# An antibody interface on a DUF2171 protein

The antibody covers a surface made of loops, several strand residues and one face of a helix, with hydrophobic side chains lying among charged ones. This surface belongs to a DUF2171 domain-containing protein from Hyphomicrobiales.

Target: MASASQIREHMDVISSDKKTVGKVDHMEGTDKIKLTKQSSPDGQHHHFIPMSWVDHVDQHVHLNKSGADVTLHWQHGRQ

Starting Fv: VH: QVQLVQSGAEVKKPGASVKVSCKAFGYTFTEYAIHWVRQAPGQGLEWVGWIYAGDGDTNYAQKFQGRVTMTRDTSISTAYMELSRLRSDDTAVYYCARNRLSLYAFDIWGQGTMVTVSS VL: DIQMTQSPSSVSASVGDRVTIACRASESLSVFVNWYQQRPGKAPQLLIYADTILQSGVPSRFSGSGSGTDFTLTINSLQPEDFATYYCQQVRRGPWTFGGGTKLEIK

Folding the sequences together gives this model.
């Protein structure tokens, strides 16, 4: 089980089907990863993904969700 | 039924401005962004910009910076696009379309508003 | 700006055929490609979003695939109502550019 302390700024976030879905901005508490604004299509708002989607961490954050699943369910900063 | 209904066709002279409206029905207007996309006769689709209906935040394509203004009135669930200093190559059908936040796809489109700019 | 190069610009095919439309991005896109159908005289309609997900109500003969810079829309068993122009769109970052379109003509 990956821990929040392994998640660092600028790490790429990689889906289970090997698509880059964004870069880490920072941890929001211990349970959400905040992605950079540049990772969002609108360039103006952050998206958030739960730590529960993290499969493992090396130089990248690897998710147990496909790229499509991430975009279906990630949280917009205005939500 | 969820729908977007746009104002009627406009004929304008070069140098004038046009303001197109887009009224939302059947959903919570303030939870979505409204995008504007235009299509010149016989041409493809061109993204103009968006407005978030909730707070009025906007983003415009660079090509339209300084000529386009997008606004909304949440009391009547209506978005507006105003284009100024019109020229003949602004002749197009202007569509509004919504996107649900986080999905970034245009799932509902208005019927289009023809804007003709001619001398 | 991210350019979307769509090919072919037009295609003529028969009912029952399989048709594939390609879209190439000027830089790597992850899950940020949508596909739209536009029938003559009508507004575009969403077919596929997030590269591969069918919009509600879209027939299963439509499918999307791709990754990186190369994306495809496939129509299996073409029907007469599929006569339309098809557009890809990137939403990786603004401006949210469309491909030039592919006009599909049914013989």
């Amino acid at each position: 089980m990956a821990s929040a302390s392994q998640i660092r700024e600028h790490m790429d976030v990689i889906s289970s089907d090997k698509k880059t879905v964004g870069k880490v901005d920072h941890m929001e508490g211990t349970d959400k990863i905040k992605l950079t604004k540049q990772s969002s299509p609108d360039g103006q708002h952050h998206h958030f993904i739960p730590m529960s989607w993290v499969d493992h961490v090396d130089q990248h954050v690897h998710l147990n969700k496909s790229g499509a699943d991430v975009t279906l369910h990630w949280q917009h900063g205005r939500q | 039924q969820v729908q977007l209904v746009q104002s009627g066709a406009e004929v304008k002279k070069p140098g004038a401005s046009v303001k197109v409206s887009c009224k939302a029905f059947g959903y919570t207007f303030t939870e979505y962004a409204i995008h504007w996309v235009r299509q010149a006769p016989g041409q493809g689709l061109e993204w103009v910009g968006w407005i978030y209906a909730g707070d009025g935040d906007t983003n415009y394509a660079q090509k339209f910076q300084g000529r386009v203004t997008m606004t909304r009135d949440t009391s009547i669930s209506t978005a507006y696009m105003e284009l100024s200093r019109l020229r003949s190559d602004d002749t197009a059908v202007y569509y509004c379309a919504r996107n649900r936040l986080s999905l970034y796809a245009f799932d509902i489109w208005g019927q289009g508003t023809m804007v003709t700019v001619s001398s | 700006d991210i350019q979307m190069t769509q090919s072919p610009s037009s295609v003529s095919a028969s009912v029952g055929d399989r048709v594939t439309i390609a879209c190439r991005a000027s830089e790597s896109l992850s899950v940020f490609v949508n596909w739209y159908q536009q029938r003559p005289g009508k507004a575009p309609q969403l077919l596929i979003y997030a590269d591969t997900i069918l919009q509600s109500g879209v027939p299963s003969r439509f499918s999307g695939s791709g990754s990186g810079t190369d994306f495809t829309l496939t129509i299996n068993s073409l029907q007469p109502e599929d006569f339309a122009t098809y557009y890809c769109q990137q939403v990786r970052r603004g401006p949210w550019t469309f491909g030039g379109g592919t006009k599909l003509e049914i013989k």

Structures and binding effects alike come from a computational model, with nothing measured. Numbering is sequential along each chain, and antibody residues are marked VH or VL. Each candidate is compared with the parent sequence, the best design so far.

## The central loops and their neighbours

The first candidate combines VH Y to F at position 104 with VL S to M at position 30 and V to T at position 31. It is predicted to bind far worse. VH Y104 hydrogen-bonds to target D42, H47 and H76, and phenylalanine lacks its hydroxyl. That loss is a plausible cause, but the mutations act together and the new complex cannot be modelled reliably.

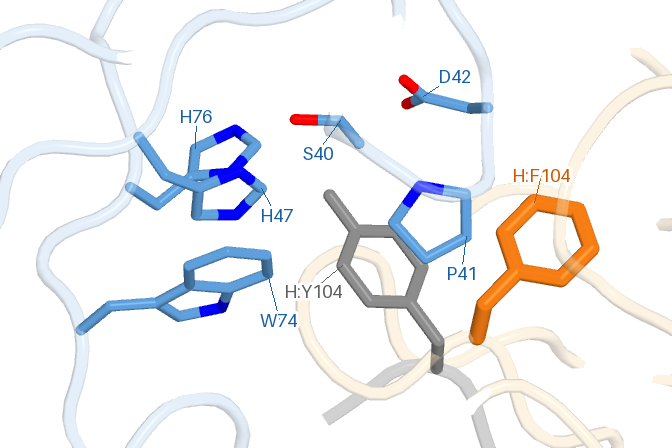
VH Y to F at position 104 near target D42, H47 and H76, with the old side chain gray, the new one orange and target residues blue. Each close-up shows one of several predicted models, with close polar atoms joined by dashes; a bond that most other predictions lack is treated as absent in the text.

Changing VH D to G at position 57, VH T to S at position 58 and VL V to S at position 31 is expected to reduce affinity sharply. No dependable binding mode emerges. Glycine cannot form the salt bridge to target R78, and serine offers less hydrophobic surface to target K19, G67 and T71.

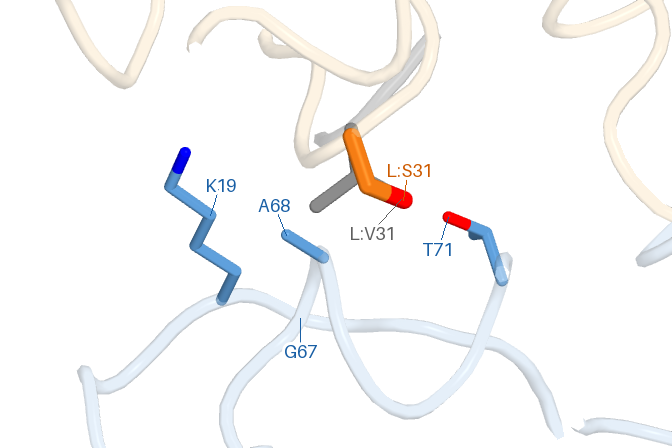
VL V to S at position 31, overlaid on the parent pose beside target K19, G67 and T71.

With VH S to P at position 102, VH L to T at position 103 and VL I to V at position 53, the antibody is predicted to bind better. Proline keeps the backbone hydrogen bond to target W74 and adds packing against it, perhaps also stiffening the loop. Threonine still meets target L72, while valine only grazes target A68 and VH Y104 loses its hydrogen bond to target D42. All three mutations enter the parent sequence.

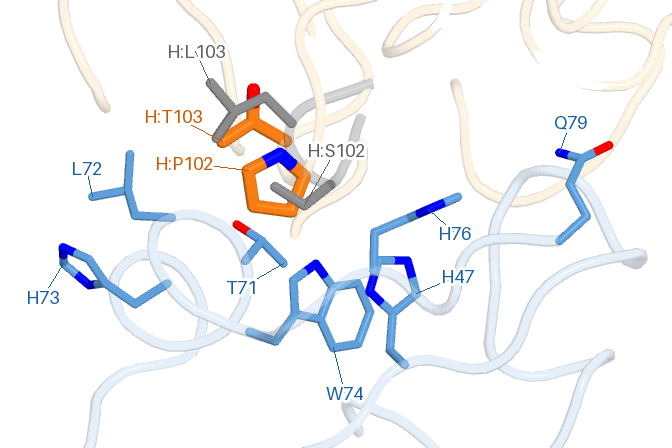
VH S to P at position 102 and L to T at position 103, with target L72 and W74.

The next candidate, with VH D to N at position 57, VH L to V at position 101 and VL S to Y at position 30, is predicted to bind much worse. The original residues contact target Q44, H76 and the T20 backbone, respectively. Valine may fall short or tyrosine may crowd its site, though the new geometry is uncertain.

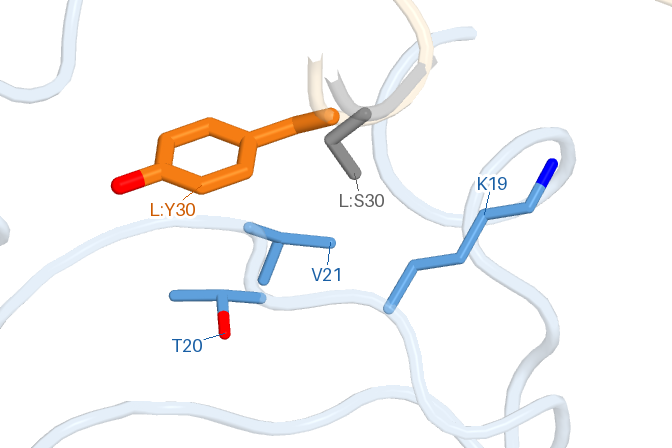
VL S to Y at position 30, with target K19, T20 and V21.

In VH, combining D to T at position 57, L to F at position 101 and Y to D at position 104 is expected to reduce affinity greatly. Aspartate cannot reproduce the tyrosine ring's packing against target P41 and H47. Without a trustworthy structure, disturbed contacts at target Q44 and H76 remain possible causes too.

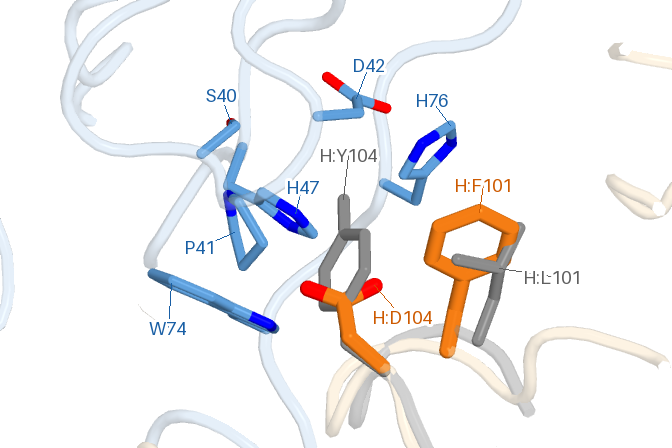
VH Y to D at position 104 and L to F at position 101, overlaid on the parent pose near target P41, H47 and H76.

## The rim and the target's proline loop

VH E to D at position 31 leaves predicted affinity about the same, and the parent sequence stays. Neither side chain holds a lasting target contact. Elsewhere, VH D57 regains a salt bridge to target R78 that is absent from the current parent model.

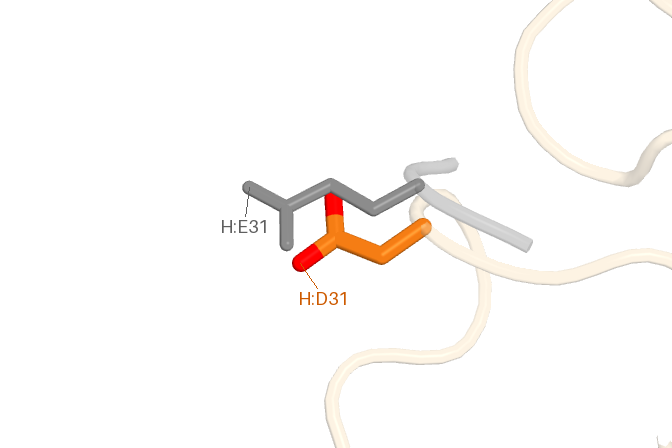
VH E to D at position 31, with no target residue close enough to draw.

A candidate carrying VH L to T at position 101, VL Y to S at position 49 and VL R to E at position 92 is predicted to bind far worse. Its placement is unresolved. The smaller side chains probably give up packing on target H76 and L72, and glutamate cannot replace arginine as a hydrogen-bond donor to the target Q38 backbone.

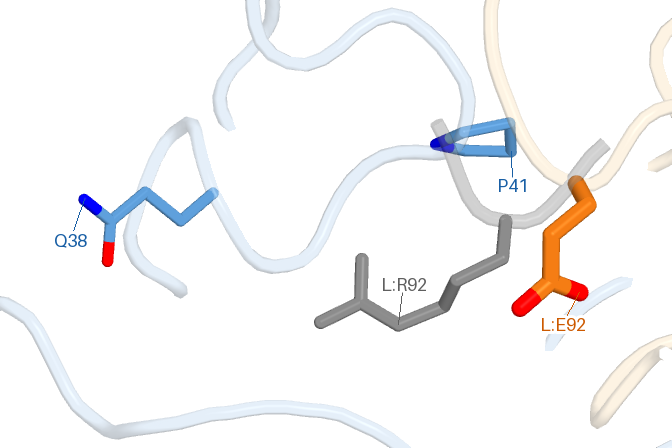
VL R to E at position 92, with target Q38 and P41.

On its own, VL R to K at position 92 is expected to reduce affinity. Lysine loses the bond to the target Q38 backbone and merely brushes target S40 and P41. Charge is conserved, so arginine's reach and hydrogen-bonding geometry seem to matter.

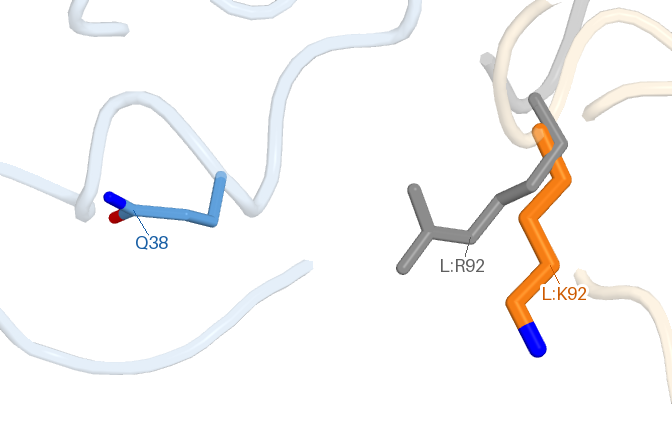
VL R to K at position 92, beside target Q38.

With VH N to Q at position 59, predicted binding is essentially unchanged, and the mutation is not kept. The longer amide trades a hydrogen bond to target Q44 for one to the target D42 backbone, apparently an even exchange.

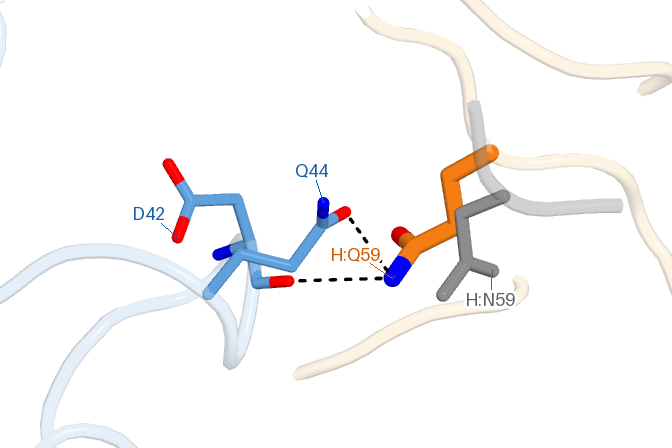
VH N to Q at position 59, with target D42 and Q44.

In VL, L to T at position 29, V to I at position 91 and G to E at position 94 together are expected to enhance affinity. Where valine and glycine only skim target P41, isoleucine rests against it and glutamate against target D42. VL position 29 stays out of contact. VH L101 and Y104 also engage target H45, while VH D57 switches from target Q44 to R78. Fuller coverage of this loop may explain the gain, and all three mutations carry forward.

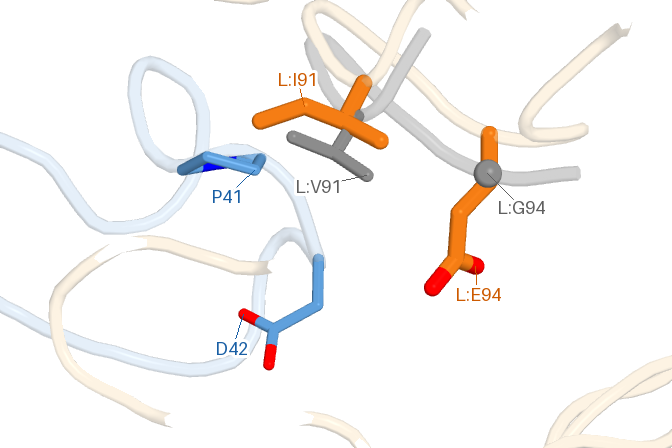
VL G to E at position 94 and V to I at position 91, with target P41 and D42.

## The flanks at target R78 and K19

Combining VH D to E at position 55, VH D to L at position 57 and VL Y to E at position 49 gives a candidate predicted to bind much worse. Both aspartates pair with target R78, which leucine cannot do, and glutamate replaces a ring lying against target L72. These are likely costs, although no reliable complex confirms them.

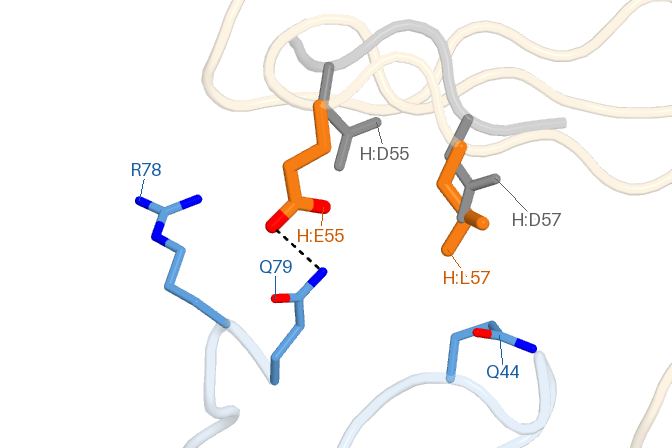
VH D to L at position 57 and D to E at position 55, with target Q44 and R78.

The candidate with VH A to D at position 105 is predicted to bind better and becomes the parent sequence. Neither residue steadily touches the target, so the effect appears indirect. VL S30 regains its bond to the target T20 backbone, VL F32 settles against target K19, and VL V31 exchanges its packing for a backbone hydrogen bond to that lysine. The contacts do not reveal why.

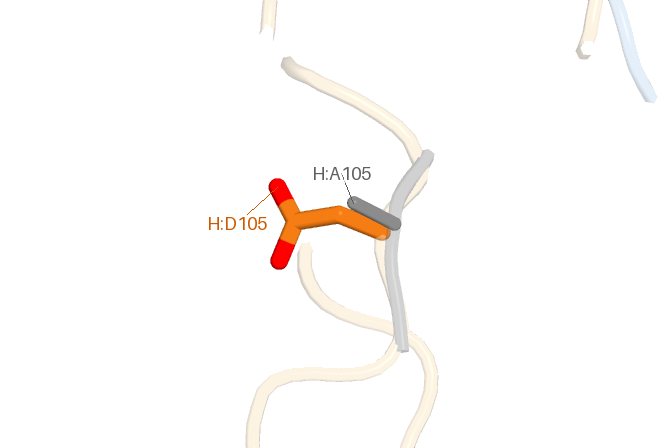
VH A to D at position 105, with no target residue within drawing range.

In VH, W to L at position 50, Y to D at position 52 and D to I at position 55 are jointly expected to reduce affinity. Leucine loses tryptophan's contact with target Q44. Around target R78 the roles swap, with VH D52 forming a salt bridge and VH I55 packing, while the bridge from VH D57 disappears. The relocated charge apparently does not cover these losses.

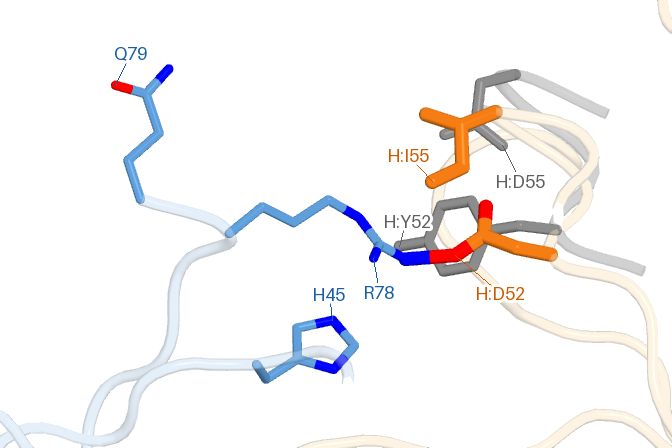
VH Y to D at position 52 and D to I at position 55, with target H45 and R78.

## The CDR3 loops and the helix face

VL W to T at position 96 is expected to reduce affinity severely. Tryptophan lies against target P41 and D42 and hydrogen-bonds to the P41 backbone. Threonine is probably too small for either job, and the model finds no convincing way to seat the antibody.

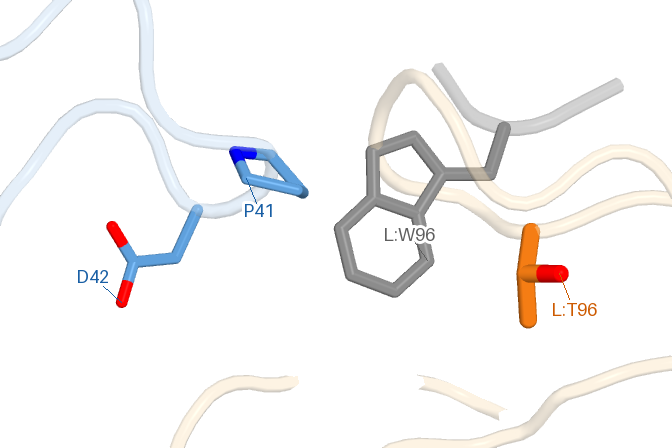
VL W to T at position 96, with target P41 and D42.

With VH L to S at position 101, VH P to L at position 102 and VL R to Q at position 92, the antibody is predicted to bind far worse. The mutations put at risk packing on target H45, H76 and W74, along with arginine's bond, now to the target T20 backbone. The resulting structure is too uncertain to separate these effects.

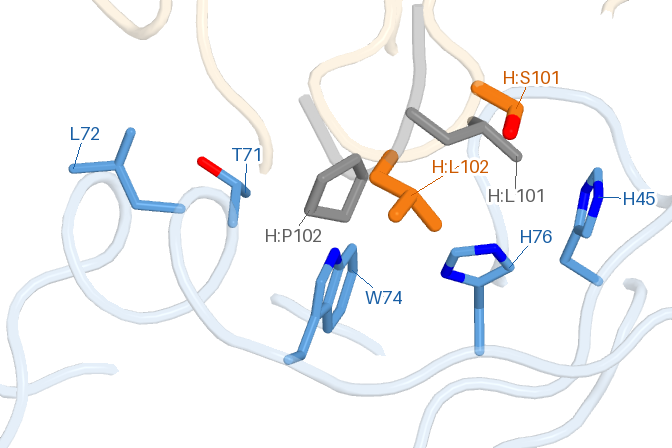
VH P to L at position 102 and L to S at position 101, overlaid on the parent pose near target H45, W74 and H76.

Another candidate joins VH Y to N at position 52 and D to Y at position 55 with VL F to Q at position 32, and is predicted to bind worse. Asparagine hardly reaches target R78, and the new tyrosine replaces a salt bridge with packing. Glutamine hydrogen-bonds to target T71 but lacks phenylalanine's contacts with target K19 and G67. Either flank could be responsible.

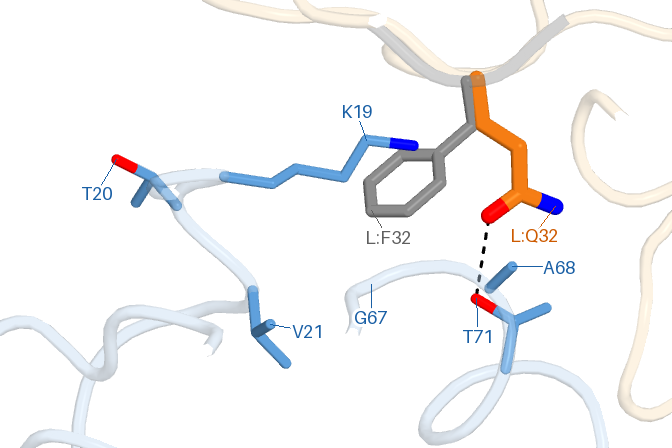
VL F to Q at position 32, with target K19, G67 and T71.

Mutating VH P to R at position 102, VL F to I at position 32 and VL I to G at position 91 is expected to reduce affinity drastically. No credible arrangement is found. Glycine removes a side chain resting on target P41, while the other mutations may disturb packing at target W74, K19 and the helix.

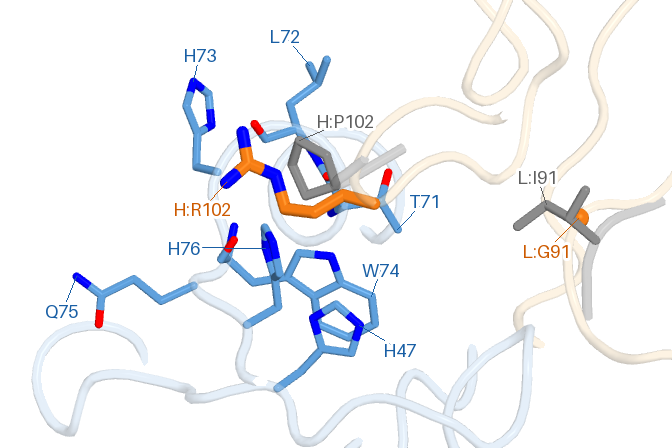
VH P to R at position 102 and VL I to G at position 91, overlaid on the parent pose with target H47, L72 and W74.

The candidate with VL R to Y at position 93 is predicted to bind worse. Both side chains make only glancing contact around target P41, which explains little. Farther away, VH D55 and D57 lose their salt bridges to target R78, suggesting a wider shift.

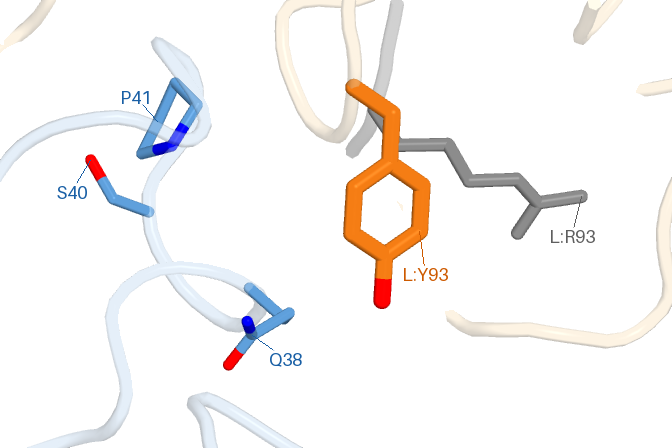
VL R to Y at position 93, with target Q38, S40 and P41.

## The whole interface

The best design is predicted to bind far better than the start. It carries the new residues P102, T103 and D105 in VH, and T29, V53, I91 and E94 in VL.

Final Fv: VH: QVQLVQSGAEVKKPGASVKVSCKAFGYTFTEYAIHWVRQAPGQGLEWVGWIYAGDGDTNYAQKFQGRVTMTRDTSISTAYMELSRLRSDDTAVYYCARNRLPTYDFDIWGQGTMVTVSS VL: DIQMTQSPSSVSASVGDRVTIACRASESTSVFVNWYQQRPGKAPQLLIYADTVLQSGVPSRFSGSGSGTDFTLTINSLQPEDFATYYCQQIRREPWTFGGGTKLEIK

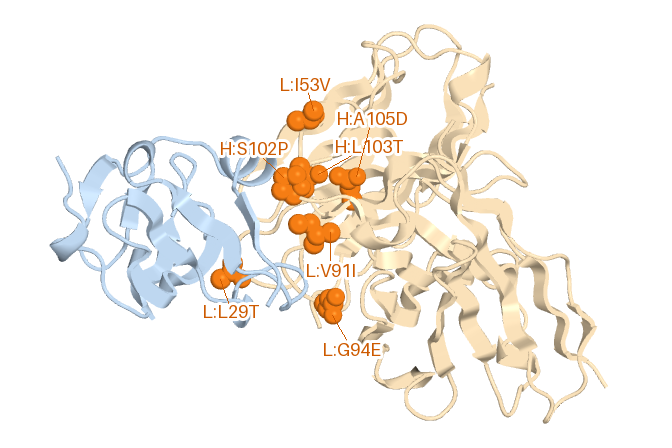
The final complex, with the target pale blue, the antibody pale orange and side chains that differ from the start as orange spheres.

The predictions favor hydrogen-bonding aromatics around target P41 and D42, namely VL W96 and, less directly tested, VH Y104, with hydrophobic VL I91 alongside. They also favor nonpolar packing by VH L101 and P102 at target H76 and W74, and by VL F32 and Y49 along the helix. Target R78 appears suited to acidic VH D55 and D57 beside aromatic VH Y52. Most of these preferences rest on grouped mutations.

Single mutations support aspartate at VH 105 and arginine at VL 92 and 93, so even residues with little contact can influence predicted affinity. The models argue against shrinking the central aromatics, removing acidic partners of target R78, or assuming that lysine can stand in for VL R92.